The target was a winged helix-turn-helix transcriptional regulator from Micrococcales, possibly a single domain of a larger protein. Its binding site was mostly helical, with a hydrophobic patch bordered by acidic side chains and a short loop. The binder was a 115-residue nanobody. Every structure and binding effect described here was computed, not observed in an experiment.

Target sequence: MLVLLALGERSRRWGELRREVEGISEKMLASTLRTLADDGLVLREAQPTIPPRVDYRLTELGHEVSARLVPLMDLVMDVTEDTSPLASRRP

Starting nanobody: QVQLQESGGGLVQPGGSLRLSCAASGSTSSIGFMGWYRQPPGKQREWVATIAADGFIVYADSVKGRFAISRDNAKNTVYLQMNDLKPEDTAVYYCNAYRGFRSSWGQGTQVTVSS

The two are predicted to dock like this:
């Protein structure tokens, strides 16, 4: 979910994805990107440079899934907040 | 930190057209993607259309061919041109801006399609 949402914003390189998805391991990121590509949600674009550069972006289906996740992500964030609504994340 | 203001809603007859606008203000950081969602009377909010920062566009099946989304990145403004409106398009339309795993939502603009 988080990798899809990060790529919904713009195409990203490996290092950018790792920074954007805090705490994700290299192994988990590689596995996730492989799965998303196999499922047709992510496109891996290799650049013909030296050293080679790889960009990841969403496919059309990937964008549809990402967009439908937005309200769900908002709901998940609200539910997983501490049970202190009076003092929750208000400044 | 982004504030969104929708405009352009109203009452229109079936087959008519409306153009919604959503102006973003506040934080000047780049907005990732923007989109439109709608909440029909007594129903849950549903996705309508999305435009990514790079201009990629995707629509829900129910509006394909009738609605057109566009974005002016210099003005941080998103538009929804709605053509061939039907009674089932009646809803409160919400603009969304997404960046860094956080959403900003507008207050919504009412679109009513009634003969």
């Amino acid at each position: 979910m988080l990798v899809l949402l990060a790529l919904g914003e713009r195409s990203r390189r490996w290092g950018e994805l790792r920074r954007e998805v805090e705490g994700i391991s290299e192994k988990m990121l590689a596995s996730t990107l492989r799965t998303l590509a196999d499922d047709g949600l992510v496109l891996r674009e290799a650049q013909p440079t030296i050293p080679p550069r790889v960009d990841y972006r969403l496919t059309e289906l990937g964008h549809e899934v990402s967009a439908r996740l937005v309200p769900l992500m908002d709901l998940v964030m609200d539910v997983t907040e501490d049970t202190s609504p009076l003092a929750s994340r208000r400044p | 930190q982004v504030q969104l203001q929708e405009s352009g809603g109203g009452l229109v007859q079936p087959g008519g057209s409306l153009r919604l606008s959503c102006a973003a203000s506040g934080s000047t950081s780049s907005i990732g993607f923007m989109g439109w969602y709608r909440q029909p009377p007594g129903k849950q909010r549903e996705w309508v259309a999305t435009i990514a920062a790079d201009g990629f566009i995707v629509y829900a099946d129910s509006v394909k061919g009738r609605f057109a989304i566009s974005r002016d990145n210099a003005k941080n403004t998103v538009y929804l041109q709605m053509n061939d409106l039907k009674p089932e398009d009646t809803a409160v339309y919400y603009c969304n801006a997404y960046r860094g795993f956080r959403s900003s939502w507008g207050q919504g603009t009412q679109v009513t399609v009634s003969s």

Residues are numbered sequentially along each chain, not by an antibody scheme. Every change was made in the nanobody, on the best design so far, called the template.

The first mutant combined Gly32 to Leu in CDR1 with Phe56 to Arg in CDR2. Its predicted effect was to reduce target engagement. Gly32 had only grazed the target's Glu9, while Phe56 had rested against its Glu60 and His63. The mutant could not be placed reliably on the target, and neither change could be blamed alone.

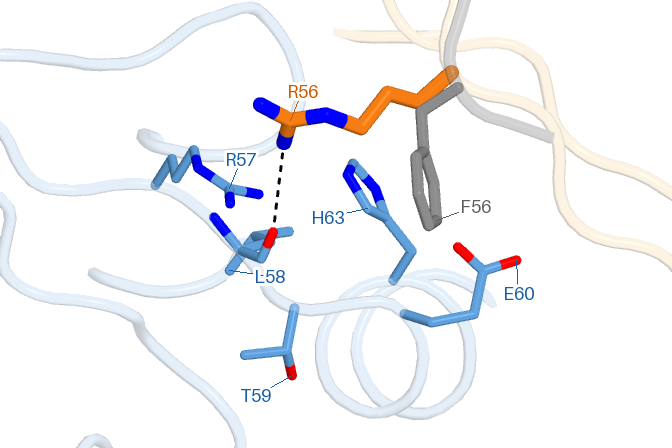
Phe56 to Arg near the target's Glu60 and His63, with the old side chain in gray, the new one in orange and target residues in blue. These views use one predicted model apiece and draw its polar contacts as dashes; only those that persist from model to model count as bonds in the text.

What Val58 to Lys produced, also in CDR2, was weaker predicted binding. Valine had sat against the target's His63 and Glu64, and lysine gave no dependable pose. Nearby acids might seem inviting for a positive charge, but a long, charged chain may have fitted this spot poorly.

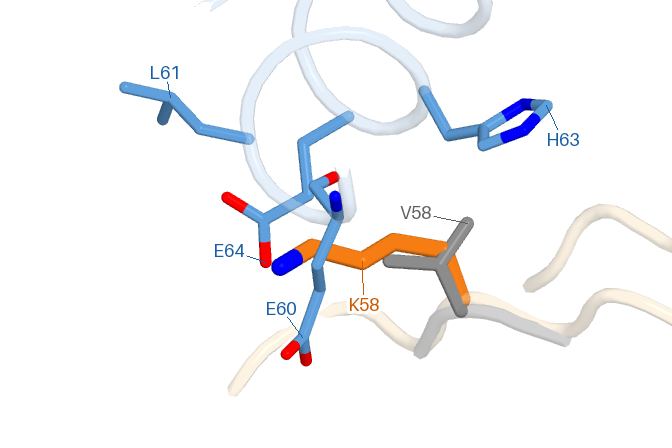
Val58 to Lys, laid onto the template's pose, near the target's Glu60, His63 and Glu64.

The CDR3 pair Gly100 to Lys and Arg102 to His was neutral for predicted affinity. Position 100 kept its hydrogen bond to the target's Glu9, which used the backbone and so needed no particular side chain. His102 lost arginine's faint contact with the target's Met77, while the binder's Tyr98 came to lean on Glu9.

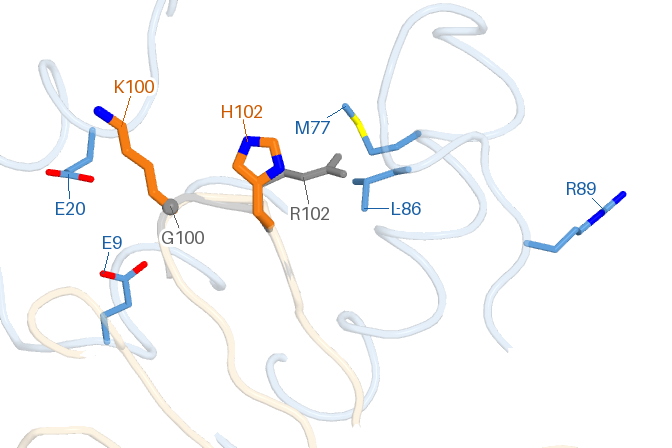
Gly100 to Lys and Arg102 to His, with the target's Glu9, Glu20 and Met77.

The short version for Tyr98 to Lys in CDR3: likely worse binding. The tyrosine ring had covered the target's Leu5 and Val70, and the mutant had no trustworthy pose. Putting a charge against those greasy side chains was probably costly.

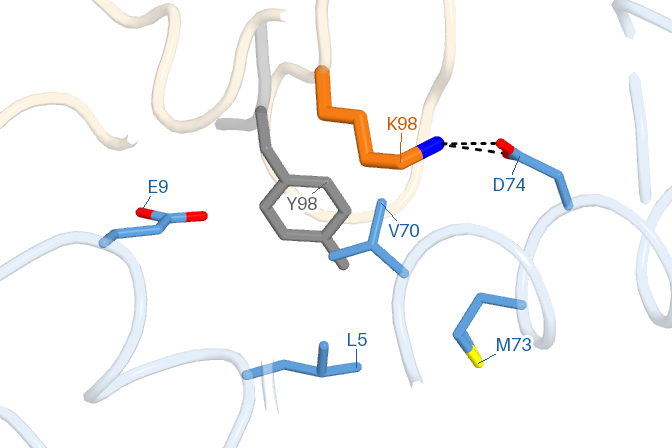
Tyr98 to Lys near the target's Leu5, Val70 and Met73.

Phe56 to Arg, this time with Arg99 to Pro in CDR3, was predicted to come out behind the template. Phe56 had lain against the target's Glu60 and His63, and Arg99 had brushed its Glu9. No reliable complex emerged. Arg56 had now appeared in two setbacks, but never alone, and proline could have distorted CDR3.

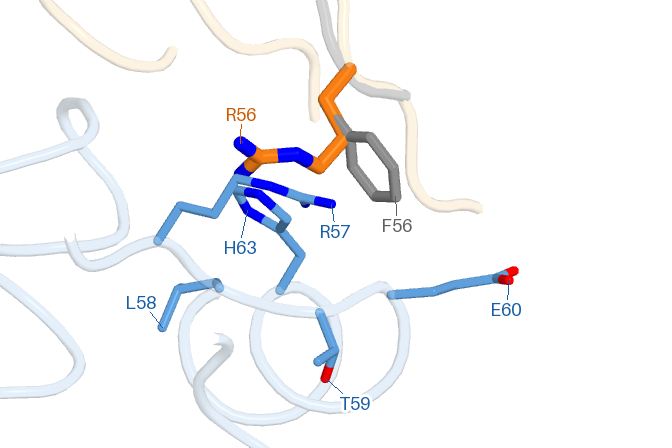
Phe56 to Arg, laid onto the template's pose, near the target's Thr59, Glu60 and His63.

With Tyr98 to Phe, modelled engagement of the target improved. Both rings lay against the target's Leu5 and Val70, so the contacts did not explain the gain. Dropping the hydroxyl plausibly spared a polar group from a hydrophobic setting, in keeping with the lysine result. This mutant became the template.

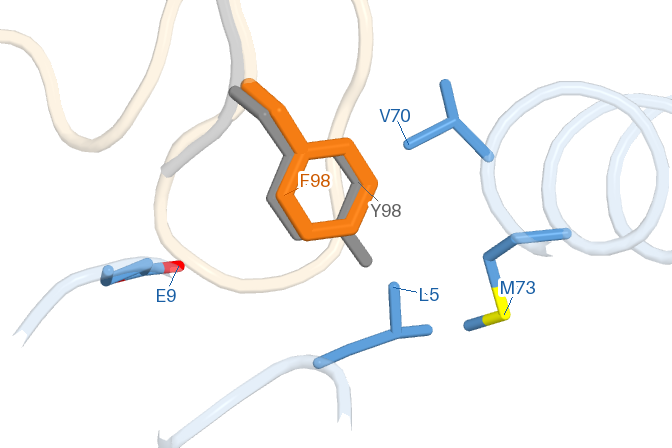
Tyr98 to Phe beside the target's Leu5, Val70 and Met73.

Arg99 to Ile and Ser103 to Ala, both in CDR3, produced weaker predicted binding. Arg99 had only skimmed the target's Glu9, but Ser103 had hydrogen-bonded to its Asp74, which alanine's side chain cannot do. That loss may have been why no convincing pose remained, though the change at 99 could also have mattered.

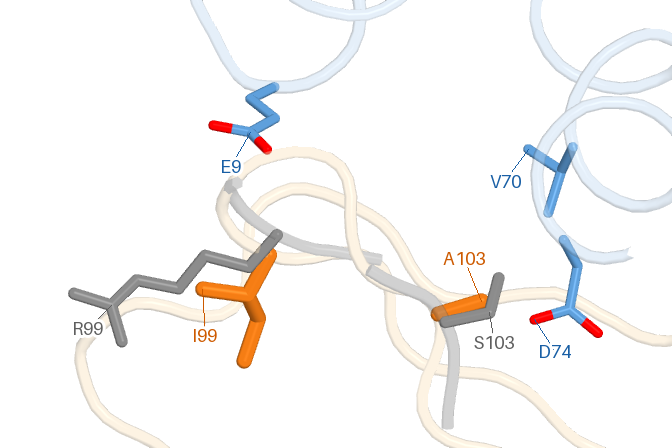
Arg99 to Ile and Ser103 to Ala, with the target's Glu9, Val70 and Asp74.

Phe56 to Tyr with Gly100 to Asn left computed affinity about where it was. Tyr56 stayed against the target's His63 but no longer its Glu60. Asn100 gave up the backbone bond to the target's Glu9 and lightly touched its Glu20, so that bond appeared dispensable in this combination.

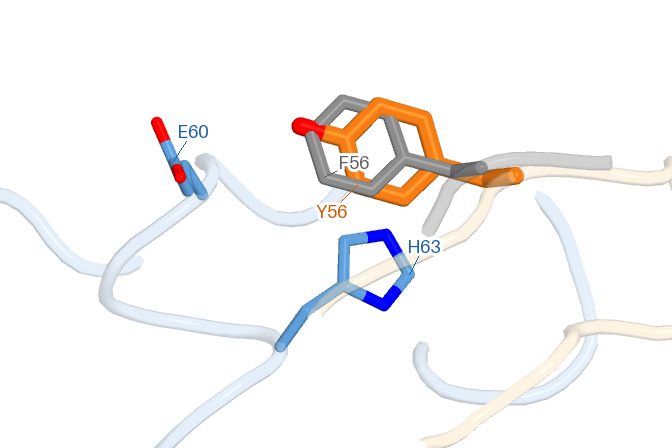
Phe56 to Tyr beside the target's Glu60 and His63.

For Ser30 to Asp in CDR1, the short version was likely no change in binding. Serine had made no lasting contact, whereas aspartate formed a salt bridge with the target's Arg10. Exposed charge pairs often gain little over their interactions with water, which may be why the template stayed ahead by default.

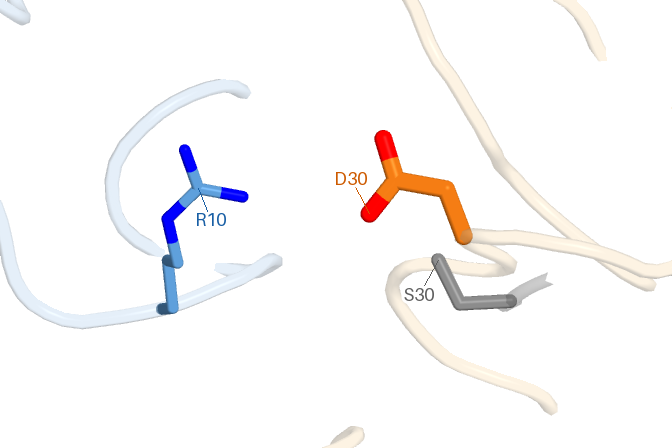
Ser30 to Asp with the target's Arg10.

Phe33 to Tyr in CDR1, together with Phe98 to Leu, was expected to finish level with the template. Phe33 had touched the target's Gly8, Glu9 and Val70. Tyr33 kept Gly8 and turned toward His63 and Ser66, hydrogen-bonding to both. Leu98 held the target's Val70 but lost its Leu5, and the binder's Trp105 settled against the target's Pro71. Gains and losses may have cancelled.

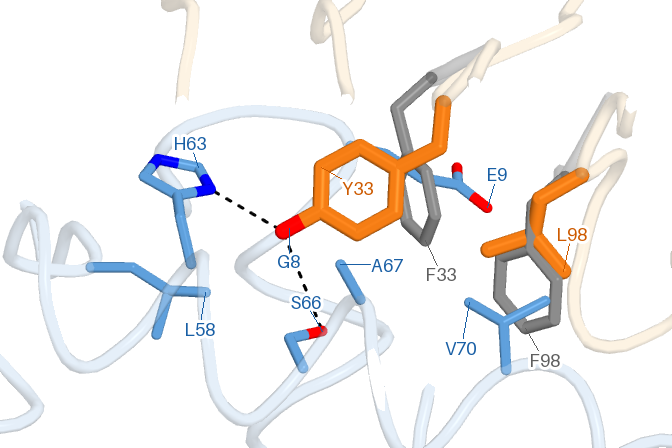
Phe33 to Tyr and Phe98 to Leu, with the target's Gly8, His63, Ser66 and Val70.

Under Phe33 to Val and Phe56 to Gly, predicted engagement was comparable to the template's. Val33 retained the target's Gly8 and Glu9 but not Val70, and Gly56 lost the ring's contacts with Glu60 and His63. The binder's Val58 picked up the target's Glu60, and its Trp105 met Pro71. Apparently neither ring was essential.

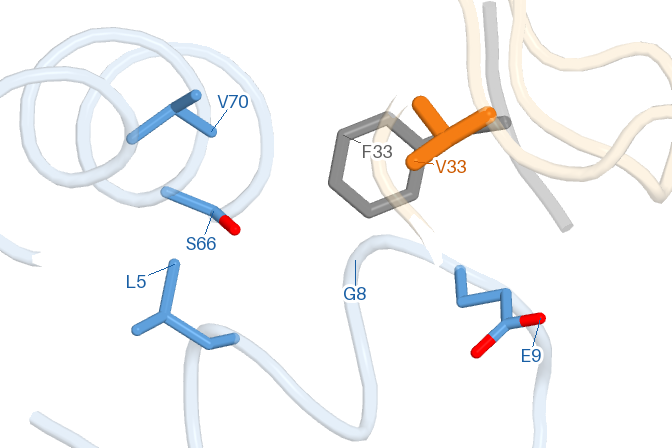
Phe33 to Val near the target's Gly8, Glu9 and Val70.

What Gly100 to Arg produced was essentially unaltered binding in the prediction. The backbone bond to the target's Glu9 persisted, and the new side chain added no lasting contact. As with lysine, a positive charge here seemed to earn nothing.

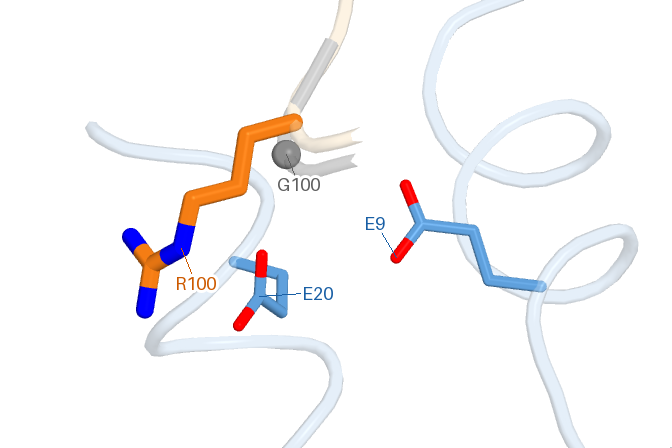
Gly100 to Arg near the target's Glu9 and Glu20.

The CDR2 changes Ala53 to Gly and Val58 to Ala were together neutral for modelled affinity. Ala53 had grazed the target's Glu9, and Gly53 made a backbone-to-backbone hydrogen bond with it. Ala58 kept only a light touch on the target's His63 and Glu64, while the binder's Lys64 gained a salt bridge to that glutamate. The new polar contacts may have offset the looser fit.

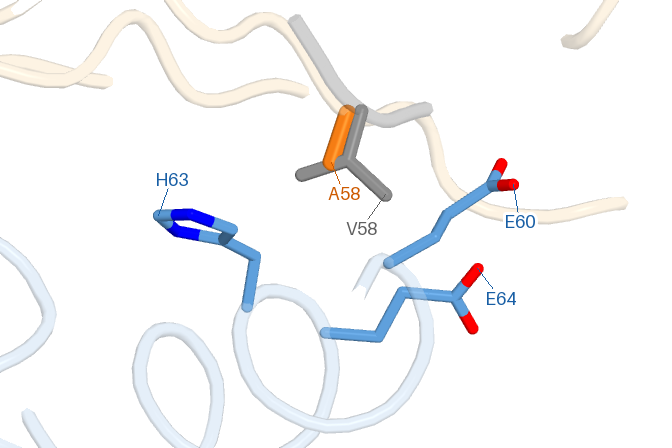
Val58 to Ala near the target's Glu60, His63 and Glu64.

The short version for Phe33 to Lys with Ala52 to Ser in CDR2: likely much better binding. Lys33 kept the target's Gly8 but let go of Glu9 and Val70. Ser52, like alanine, lightly touched the target's Gly8 and His63, and now Glu9 too. More happened next door, where the binder's Ala53 made a backbone-to-backbone bond with Glu9, and both Ala53 and Asp54 closed against the target's Arg10. The pair seemed to seat CDR2 more snugly, though the credit could not be divided. Both changes entered the template.

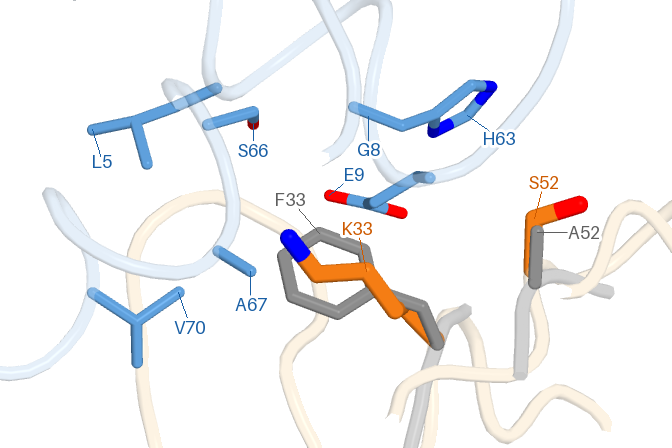
Phe33 to Lys and Ala52 to Ser, with the target's Gly8, Glu9, His63 and Val70.

Ser52 to Gly was predicted to come out far behind this template. Glycine lost serine's light contacts, and the hold of Ala53 and Asp54 on the target's Glu9 and Arg10 went with them. Serine probably supported the loop's shape, which flexible glycine could not. This showed that position 52 mattered in the model, without revealing how much Lys33 contributed.

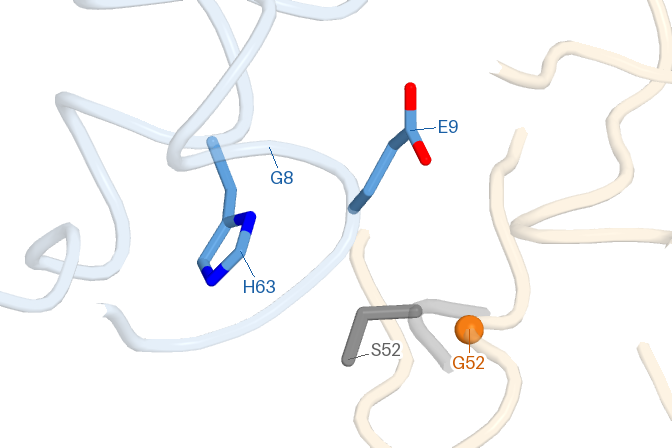
Ser52 to Gly near the target's Gly8, Glu9 and His63.

With Ser30 to Asp and Phe56 to Tyr, computed engagement improved. Asp30 turned a glancing contact with the target's Arg10 into a salt bridge, and Tyr56 lay against its Glu60 and His63 as phenylalanine had. Each had appeared earlier in a neutral mutant, so the benefit may have depended on their pairing or on the reseated CDR2. Both were kept.

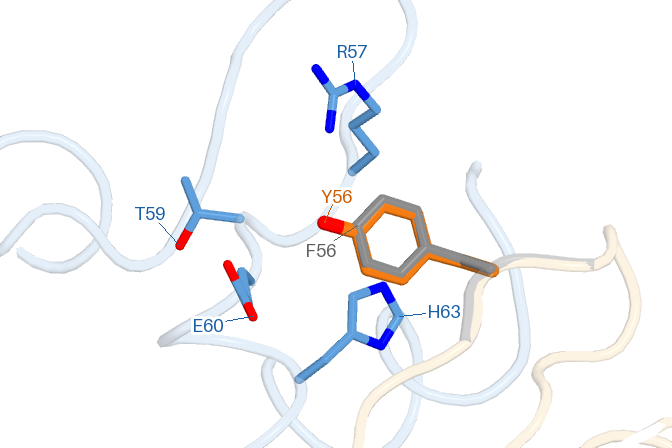
Phe56 to Tyr near the target's Thr59, Glu60 and His63.

That mutant was the best overall, with a confidently modelled interface and far stronger predicted binding than the start. It carried Ser30 to Asp, Phe33 to Lys, Ala52 to Ser, Phe56 to Tyr and Tyr98 to Phe.

Final nanobody: QVQLQESGGGLVQPGGSLRLSCAASGSTSDIGKMGWYRQPPGKQREWVATISADGYIVYADSVKGRFAISRDNAKNTVYLQMNDLKPEDTAVYYCNAFRGFRSSWGQGTQVTVSS

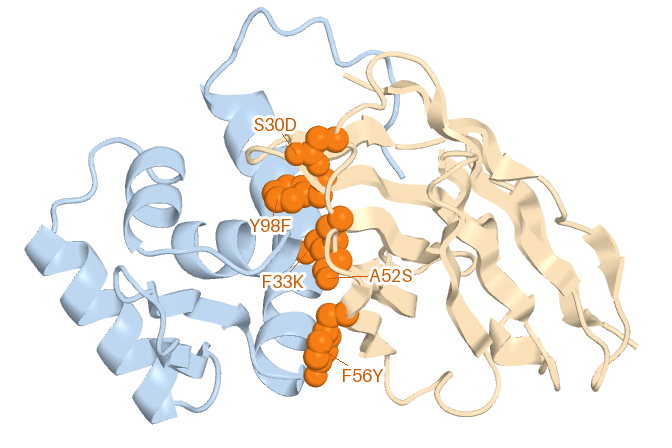
The whole final complex, with the target in pale blue, the binder in pale orange and the side chains that differ from the start as orange spheres.

For this target, the predictions favored hydrophobic rings in CDR3, with Phe98 on the target's Leu5, Val70 and Met73, and Phe101 around its Leu2, Leu5 and Ala6. The binder's Ser103 and Trp105 supplied hydrogen bonds to the target's Asp74, while framework residues Tyr37 and Trp47 rested on the helix around its Ala67. Of these, positions 37, 47, 101 and 105 were never varied.

At the target's Glu9 and Arg10, the predictions favored a close-fitting CDR2, obtained with Ser52 alongside Lys33, and an acidic residue at 30 in company with Tyr56. Binder position 100 was tolerant, and 58 accepted small nonpolar side chains. The models argued against lysine at 58 or 98 and glycine at 52, and less certainly against arginine at 56 or replacing Arg99 or Ser103. Acidic as the site was, positive charge was no general route to better predicted binding.